The binder covers a mixed surface: a helix bearing both charged and greasy side chains, hydrophobic strands beside it, and nearby loops. This surface belongs to a glutamine amidotransferase domain-containing protein from Candidatus Rokubacteria bacterium. The binder is a nanobody, with three binding loops, CDR1 to CDR3, on a supporting framework. All structures and binding effects here are computed, not measured.

Target sequence: MDKICILDMGSQYTHLIARRIREHGVYSEILPNNISIDELKRHKPIGIILSGGPSSVYEEKSPQLTEDFFTYTKKEKIPVLGICYGLHLIIHQ

Starting nanobody: QVQLQESGGGLVQAGGSLRLSCAASERIRGLLITGWFRQAPGREREFLAQIDSDEGYTYYAESVKDRTTISRDNAKNTVYLEMNNLNADDTGIYFCAANVLRVRPRLTAEIYWGQGTQVTVSS

A model of the two together, with the target as the first chain:
Amino acid sequence: MDKICILDMGSQYTHLIARRIREHGVYSEILPNNISIDELKRHKPIGIILSGGPSSVYEEKSPQLTEDFFTYTKKEKIPVLGICYGLHLIIHQ
Amino acid sequence: QVQLQESGGGLVQAGGSLRLSCAASERIRGLLITGWFRQAPGREREFLAQIDSDEGYTYYAESVKDRTTISRDNAKNTVYLEMNNLNADDTGIYFCAANVLRVRPRLTAEIYWGQGTQVTVSS
Repeated sequence: MDKICILDMGSQYTHLIARRIREHGVYSEILPNNISIDELKRHKPIGIILSGGPSSVYEEKSPQLTEDFFTYTKKEKIPVLGICYGLHLIIHQ
Repeated sequence: QVQLQESGGGLVQAGGSLRLSCAASERIRGLLITGWFRQAPGREREFLAQIDSDEGYTYYAESVKDRTTISRDNAKNTVYLEMNNLNADDTGIYFCAANVLRVRPRLTAEIYWGQGTQVTVSS
């Protein structure tokens, strides 16, 4: 069954995102931002959403991803999308 | 293609107020979060406020929350920013942006930016 994993990076919209995905008949699960890669693999995600709040982007203590996160997602060709956090991430990029 | 158009900028007296509009060229389908940003010359773009089109949850940057209101009119595809007690530091270009999550037919996330509207605060 197709699953979208939502990494909670401190967004007030995380539950709304999960609900909207389920309304389209897609299973979703909210996971901590520091989840180990071994645990993330067990979820077998077809996509990953980074759900972060605006203020977390500008602080040096912003939520971080596990070290090999992008190595894993690139190797498995799993799309990674930014929501809420994406407004601030695009400004920083 | 969706386009965002800001309006309501111009010259404002210090201590005054402004009301900006962000109108989308058509209804944006999906989970839509619209934010307002501003940029003074030589500075990085600064987040001000955001609102979702679904539940209407608002979020404000701490530096402006005491004098700023974001609101929406879904029937007009428009989001508004009102800011009171303006000062010279509020001078800059104000941008709206729409961040849209769509689940079907494919999971996508997109961002649309307006062209910006100039606000100049005079003493």

Numbering runs sequentially along each chain, without an antibody scheme, and residues are the binder's unless marked as the target's. Each round makes swaps in the working design, the best so far, and is judged against it.

## Round 1: Two smaller side chains

What does I33V + I111V do? The predicted effect is strongly positive, and both swaps enter the working design. In CDR1, position 33 leaves target Y13 and C84 for target L87, which position 111 in CDR3 still contacts.

The whole binder shifts. R27 gains a salt bridge to target E23, L31 gains a backbone hydrogen bond to target R20, and L32 replaces L31 against target L16. Some packing with target I17 and P54 is lost. The new seating may explain the gain, but neither swap can be credited alone.

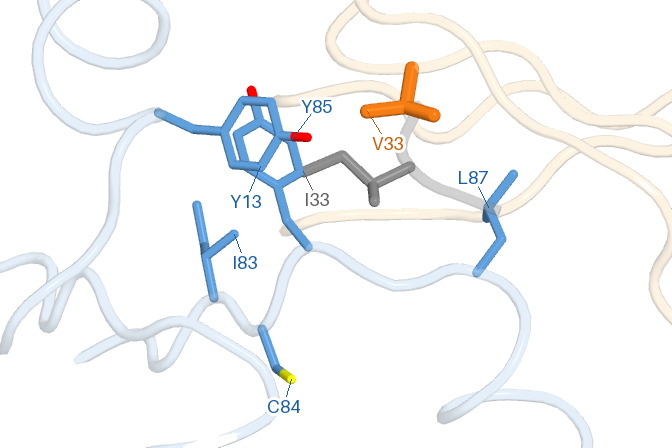
I33V, with the old side chain in gray, the new in orange, and target residues including Y13, C84 and L87 in blue. Dashes in these pictures mark polar contacts in a single prediction; a bond that most other predictions lack is treated as absent in the text.

## Round 2: Positions 57 and 97

How does Y57T + A97V fare? Its predicted effect is strongly negative, and the binder cannot be placed reliably. Y57 in CDR2 normally rests against target Y13, while A97 in CDR3 grazes target L87. Losing the aromatic ring or adding bulk at 97 could be responsible.

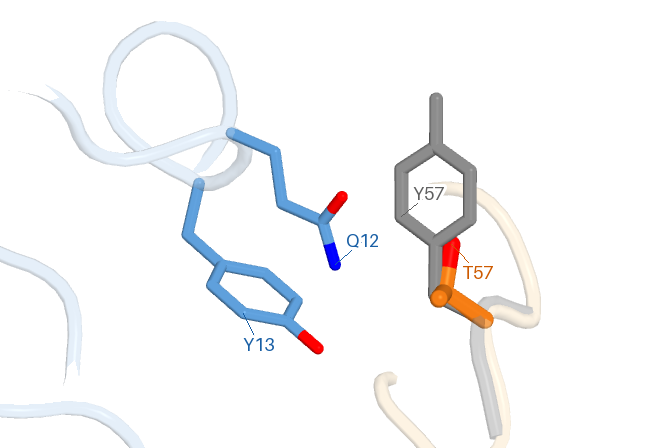
Y57T, overlaid on the earlier pose beside target Q12 and Y13.

## Round 3: Two phenylalanines

What follows from L32F + L107F? A large negative effect is predicted, with no dependable binding position. L32 in CDR1 fits against target L16, R20 and I83, and L107 in CDR3 against target G47, I49 and L81. Rigid rings may be too bulky for one or both sites.

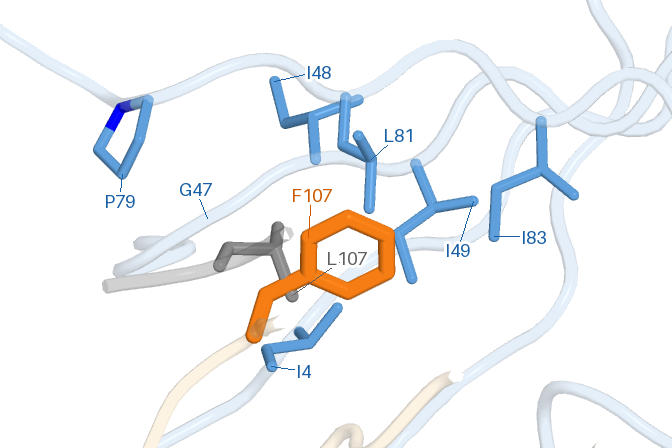
L107F on the earlier pose, near target G47, I49 and L81.

## Round 4: Isoleucines in CDR3

Does N99I + R102I help or hurt? The predicted effect is probably negative. Position 99 moves from target L87 to target L89, while 102 still only brushes target H24. Framework residues F37 and W113 lose target I91, and F47 loses target H88, which may outweigh the new contact.

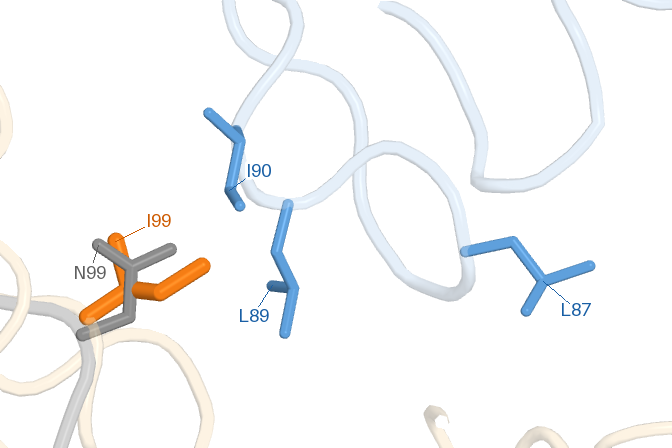
N99I beside target L87, L89 and I90.

## Round 5: Trading polarity

What happens with L32N + T108I? The predicted effect is sharply negative, leaving the binder's placement uncertain. Asparagine puts a polar amide where L32 meets target L16 and I83, a plausible cost on a greasy surface. T108 in CDR3 only skims target L81, though its swap may contribute.

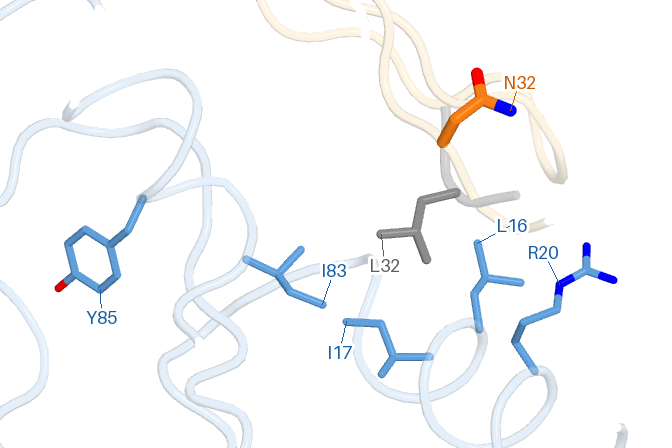
L32N among target L16, I17, R20 and I83.

## Round 6: Positions 31 and 106

Where does L31I + R106G lead? To a strongly negative predicted effect. Position 31 keeps its backbone bond to target R20, and 106 in CDR3 has no lasting target contact either way. However, R27 loses its salt bridge to target E23. Branching near the backbone or glycine's flexibility might alter a loop's shape.

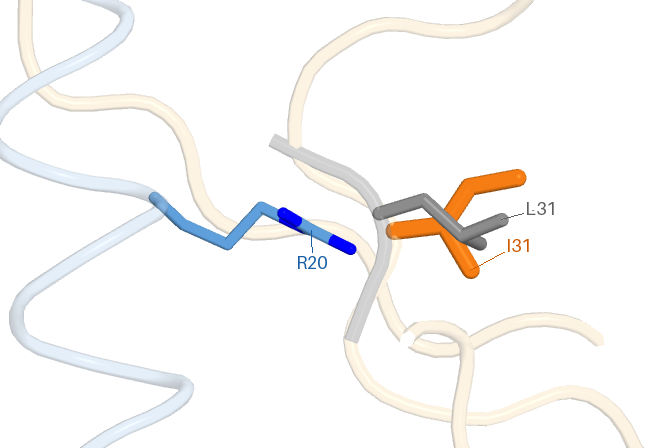
L31I next to target R20.

## Round 7: Around target R20

How about L31M + S53A? The predicted effect is negative. M31 preserves the backbone bond to target R20, but S53 in CDR2 hydrogen-bonds to that arginine through both backbone and side chain, whereas alanine merely grazes it and target L16. That loss may outweigh a new contact between N99 and target I90.

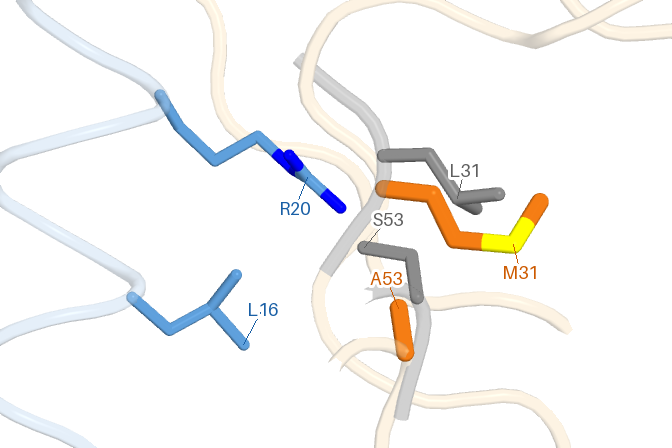
L31M and S53A with target L16 and R20.

## Round 8: Larger residues in CDR3

What comes of L101Y + A109L? The effect is predicted to be strongly negative, and no convincing complex emerges. In the working design, L101 lies against target I49, and A109 lightly meets target L81 and I83. There may be too little room for the added bulk.

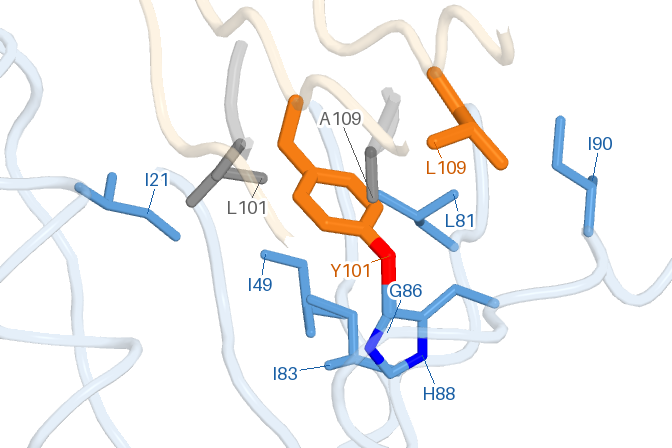
L101Y and A109L near target I21, I49, L81 and I83.

## Round 9: One arginine out, one in

How does the binder respond to R29W + L107R? The predicted effect is heavily negative, with its position unresolved. R29 in CDR1 normally hydrogen-bonds to the backbone of target E23 and leans on target H24, where tryptophan may fit poorly. Arginine at 107 would bring a charge against hydrophobic target I49 and L81, which is usually costly.

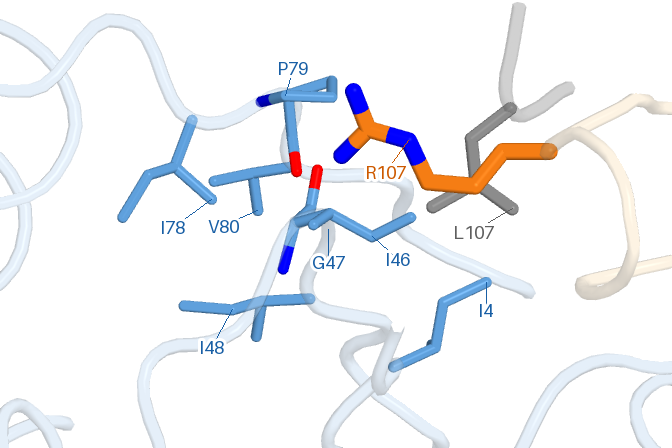
L107R, superimposed on the earlier pose near target I4, G47 and I48.

## Round 10: Glycine and histidine

What is the result of L32G + R104H? The predicted effect is large and negative, and no reliable pose remains. Glycine removes the side chain that meets target L16, R20 and I83. Histidine, shorter and mostly uncharged, is unlikely to preserve the salt bridge from R104 in CDR3 to target D2.

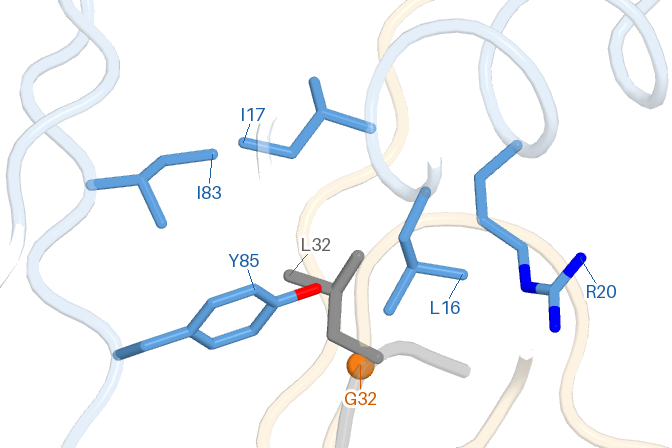
L32G on the earlier pose, with target L16, I17, R20 and I83.

## Round 11: Positions 29 and 54

Which way does R29T + D54E go? Its predicted effect is strongly negative. T29 loses arginine's contacts with target E23 and H24. In CDR2, D54 sits against target L16 and forms a salt bridge with target R19, but the longer glutamate pairs with target R20 instead.

The binder shifts, and R27, L31 and L32 lose the contacts gained in round 1. New ones, including Q50 against target C84, apparently do not compensate.

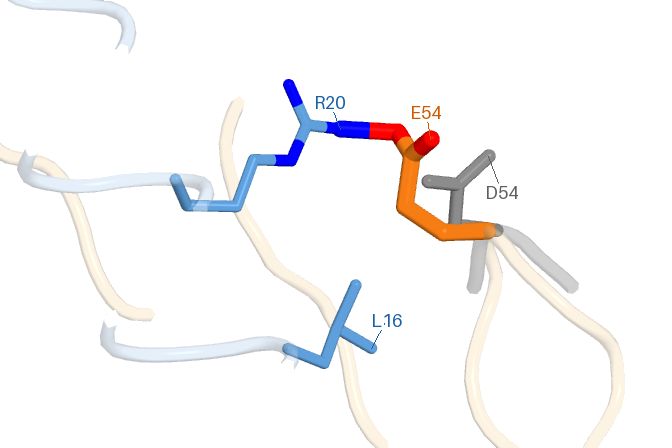
D54E near target L16 and R20, with the old binder laid onto the new pose.

## Round 12: An isomer and an acid

What do we get from L32I + Y57D? A strongly negative predicted effect, without a trustworthy placement. Isoleucine keeps position 32 greasy but presents a different shape to target L16, R20 and I83. Aspartate replaces the ring against target Y13 with a small charged group. Either could spoil the fit.

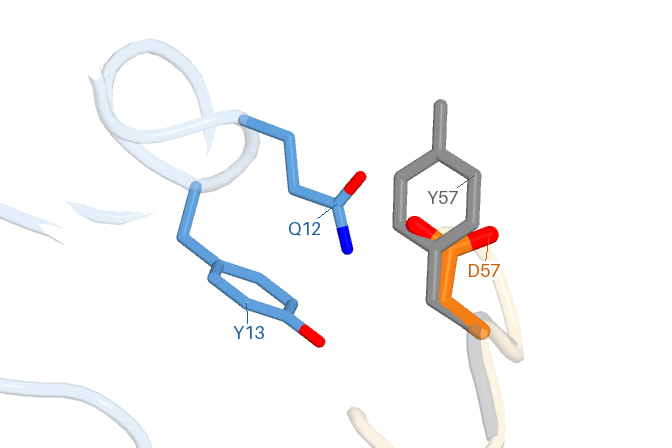
Y57D, laid onto the earlier pose by target Q12 and Y13.

## Round 13: Two leucines

How does R29L + N99L turn out? The predicted effect is positive, and both swaps join the working design. L29 gives up arginine's hydrogen bond but rests against target E23 and H24. Position 99 moves from target L87 to target I90, a natural partner for leucine. L32 also gains target I17, while L101 loses target I49.

Better packing may explain the gain. Isoleucine at 99 reaches a different neighbor in round 4, so shape may matter as well as greasiness, though neither round isolates that position.

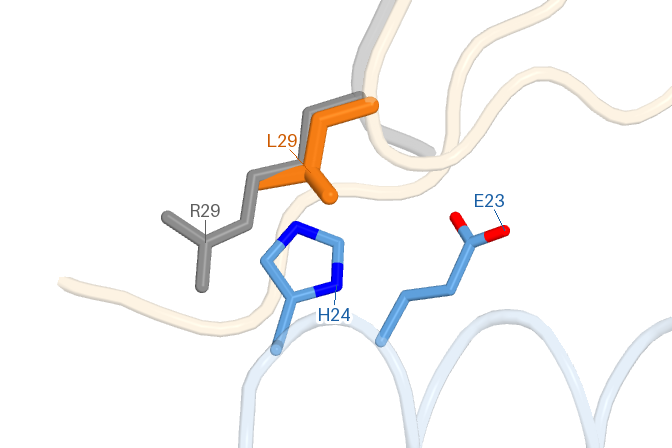
R29L alongside target E23 and H24.

## Round 14: Positions 30 and 103

What does G30D + V103H change? The predicted effect is sharply negative, and the complex becomes uncertain. G30 in CDR1 makes a backbone hydrogen bond to target E23, an acid that could repel aspartate. V103 in CDR3 nestles against target I4 and H24, where a larger polar ring may not fit.

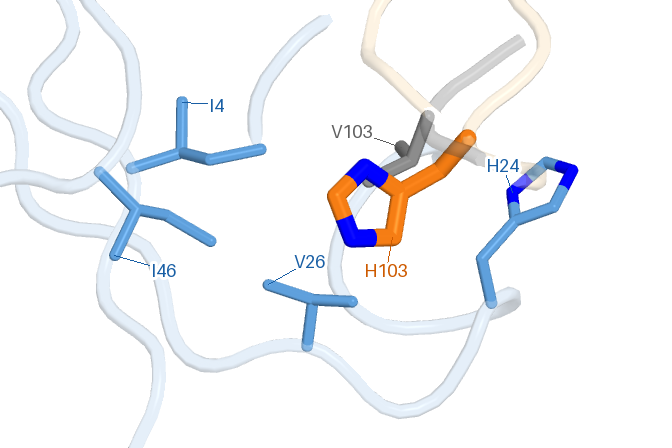
V103H among target I4, H24, V26 and I46.

## Round 15: Neighbors in CDR1

What about L31M + L32E? A strongly negative effect is predicted, with no settled binding position. Methionine retains the backbone bond to target R20 in round 7, so suspicion falls more on glutamate. It brings a charge to where L32 contacts hydrophobic target L16, I17 and I83, although target R20 is also nearby.

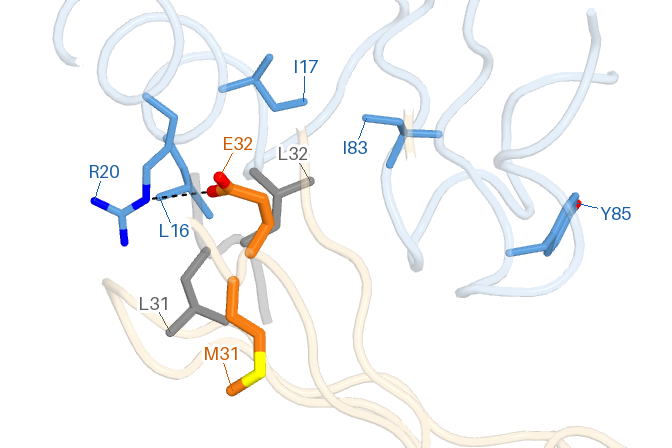
L31M and L32E with target L16, I17, R20 and I83.

## Round 16: Positions 103 and 107

How does V103Y + L107I compare? The predicted effect is strongly negative. Position 103 keeps target H24 but trades target I4 for V26. Position 107 keeps target I49 and L81 but trades target G47 for I4. R104 loses its salt bridge to target D2, perhaps because the new shapes displace the loop.

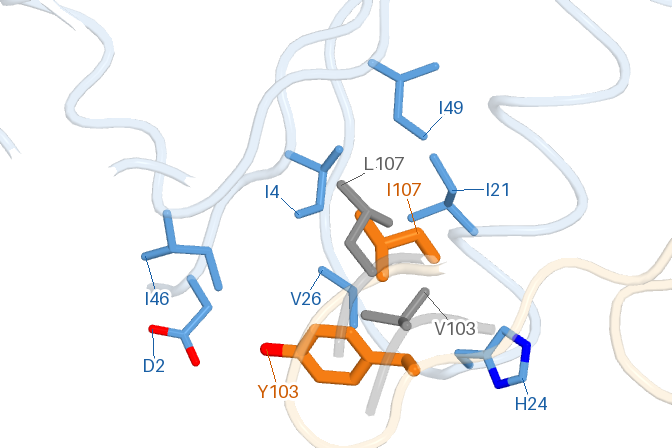
V103Y and L107I near target D2, I4, H24, V26 and I49.

## Round 17: An isomer and an amide

What happens under L31I + D54N? The predicted effect is large and negative. I31 keeps the backbone bond to target R20, while N54 replaces the salt bridge to target R19 with a hydrogen bond. R27 and L29 both lose target E23. These losses seem to outweigh new packing elsewhere and the relief of a like-charge encounter between R27 and target R20.

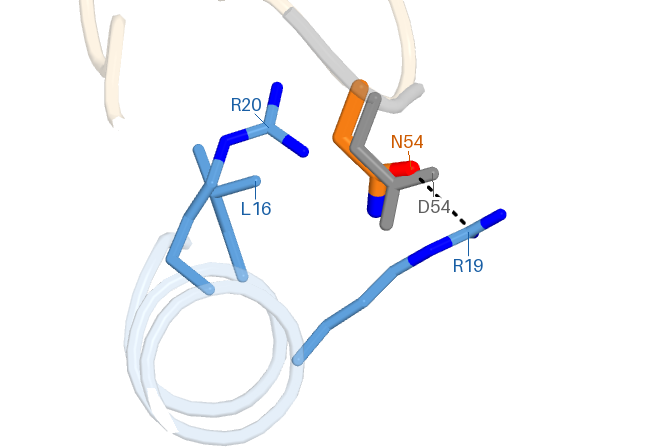
D54N beside target L16, R19 and R20.

## Round 18: Small hydroxyl side chains

What does T108S + V111T bring? The predicted effect is about neutral, so the working design stays unchanged. Position 108 still skims target L81, and 111 still brushes target L87 and I90, losing only a faint touch on target I91. Such light contacts probably leave room for conservative swaps.

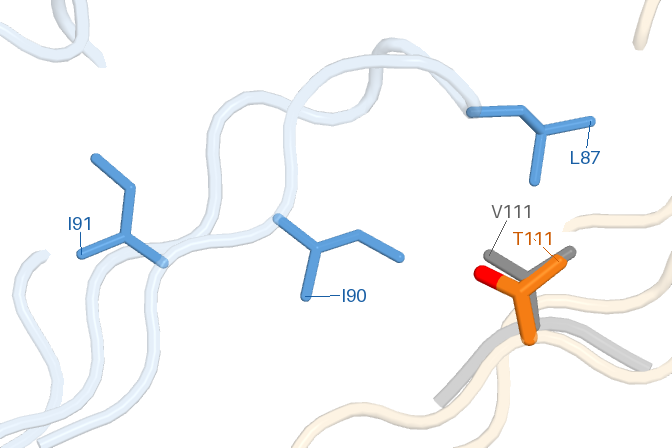
V111T near target L87, I90 and I91.

## What this target wants

The best design carries I33V + I111V from round 1 and R29L + N99L from round 13. Relative to the start, the predicted effect is strongly positive, with moderate confidence in the modelled interface.

Final nanobody: QVQLQESGGGLVQAGGSLRLSCAASERILGLLVTGWFRQAPGREREFLAQIDSDEGYTYYAESVKDRTTISRDNAKNTVYLEMNNLNADDTGIYFCAALVLRVRPRLTAEVYWGQGTQVTVSS

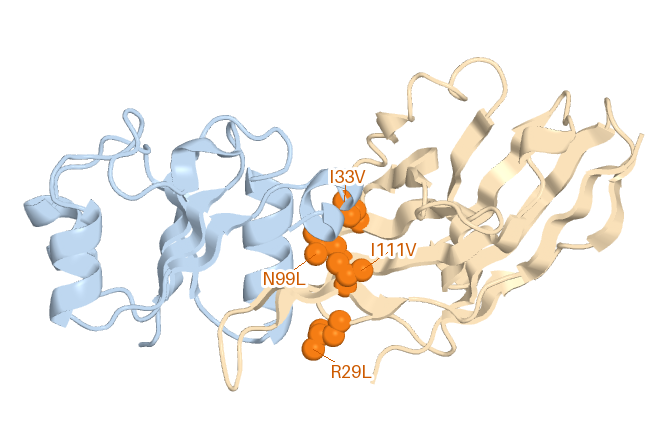
The final complex, with the target in pale blue, the binder in pale orange, and side chains that differ from the start as orange spheres.

Because every round pairs two swaps, preferences at single positions are inferences. The predictions favor aliphatic side chains of particular shapes: L32 against target L16, I17 and I83; V33 against target L87; L99 against target I90; L101 against target I21; V103 against target I4; and L107 against target I49 and L81. L29 covers target E23 and H24. Aromatic residues extend the interface, with Y57 on target Y13 and framework F37, F47 and W113 around target L87, H88 and I91.

They also favor keeping the polar anchors: R27 with target E23, D54 with target R19, R104 with target D2, and the hydrogen bonds from S53 and the backbone of L31 to target R20.

The predictions argue against rings or charges at 32 and 107, bulky rings at 101 and 103, and losing the ring at 57. Even isoleucine for leucine at 31, 32 or 107 appears only in much poorer designs, so matching a side chain's shape seems as important here as matching its chemistry.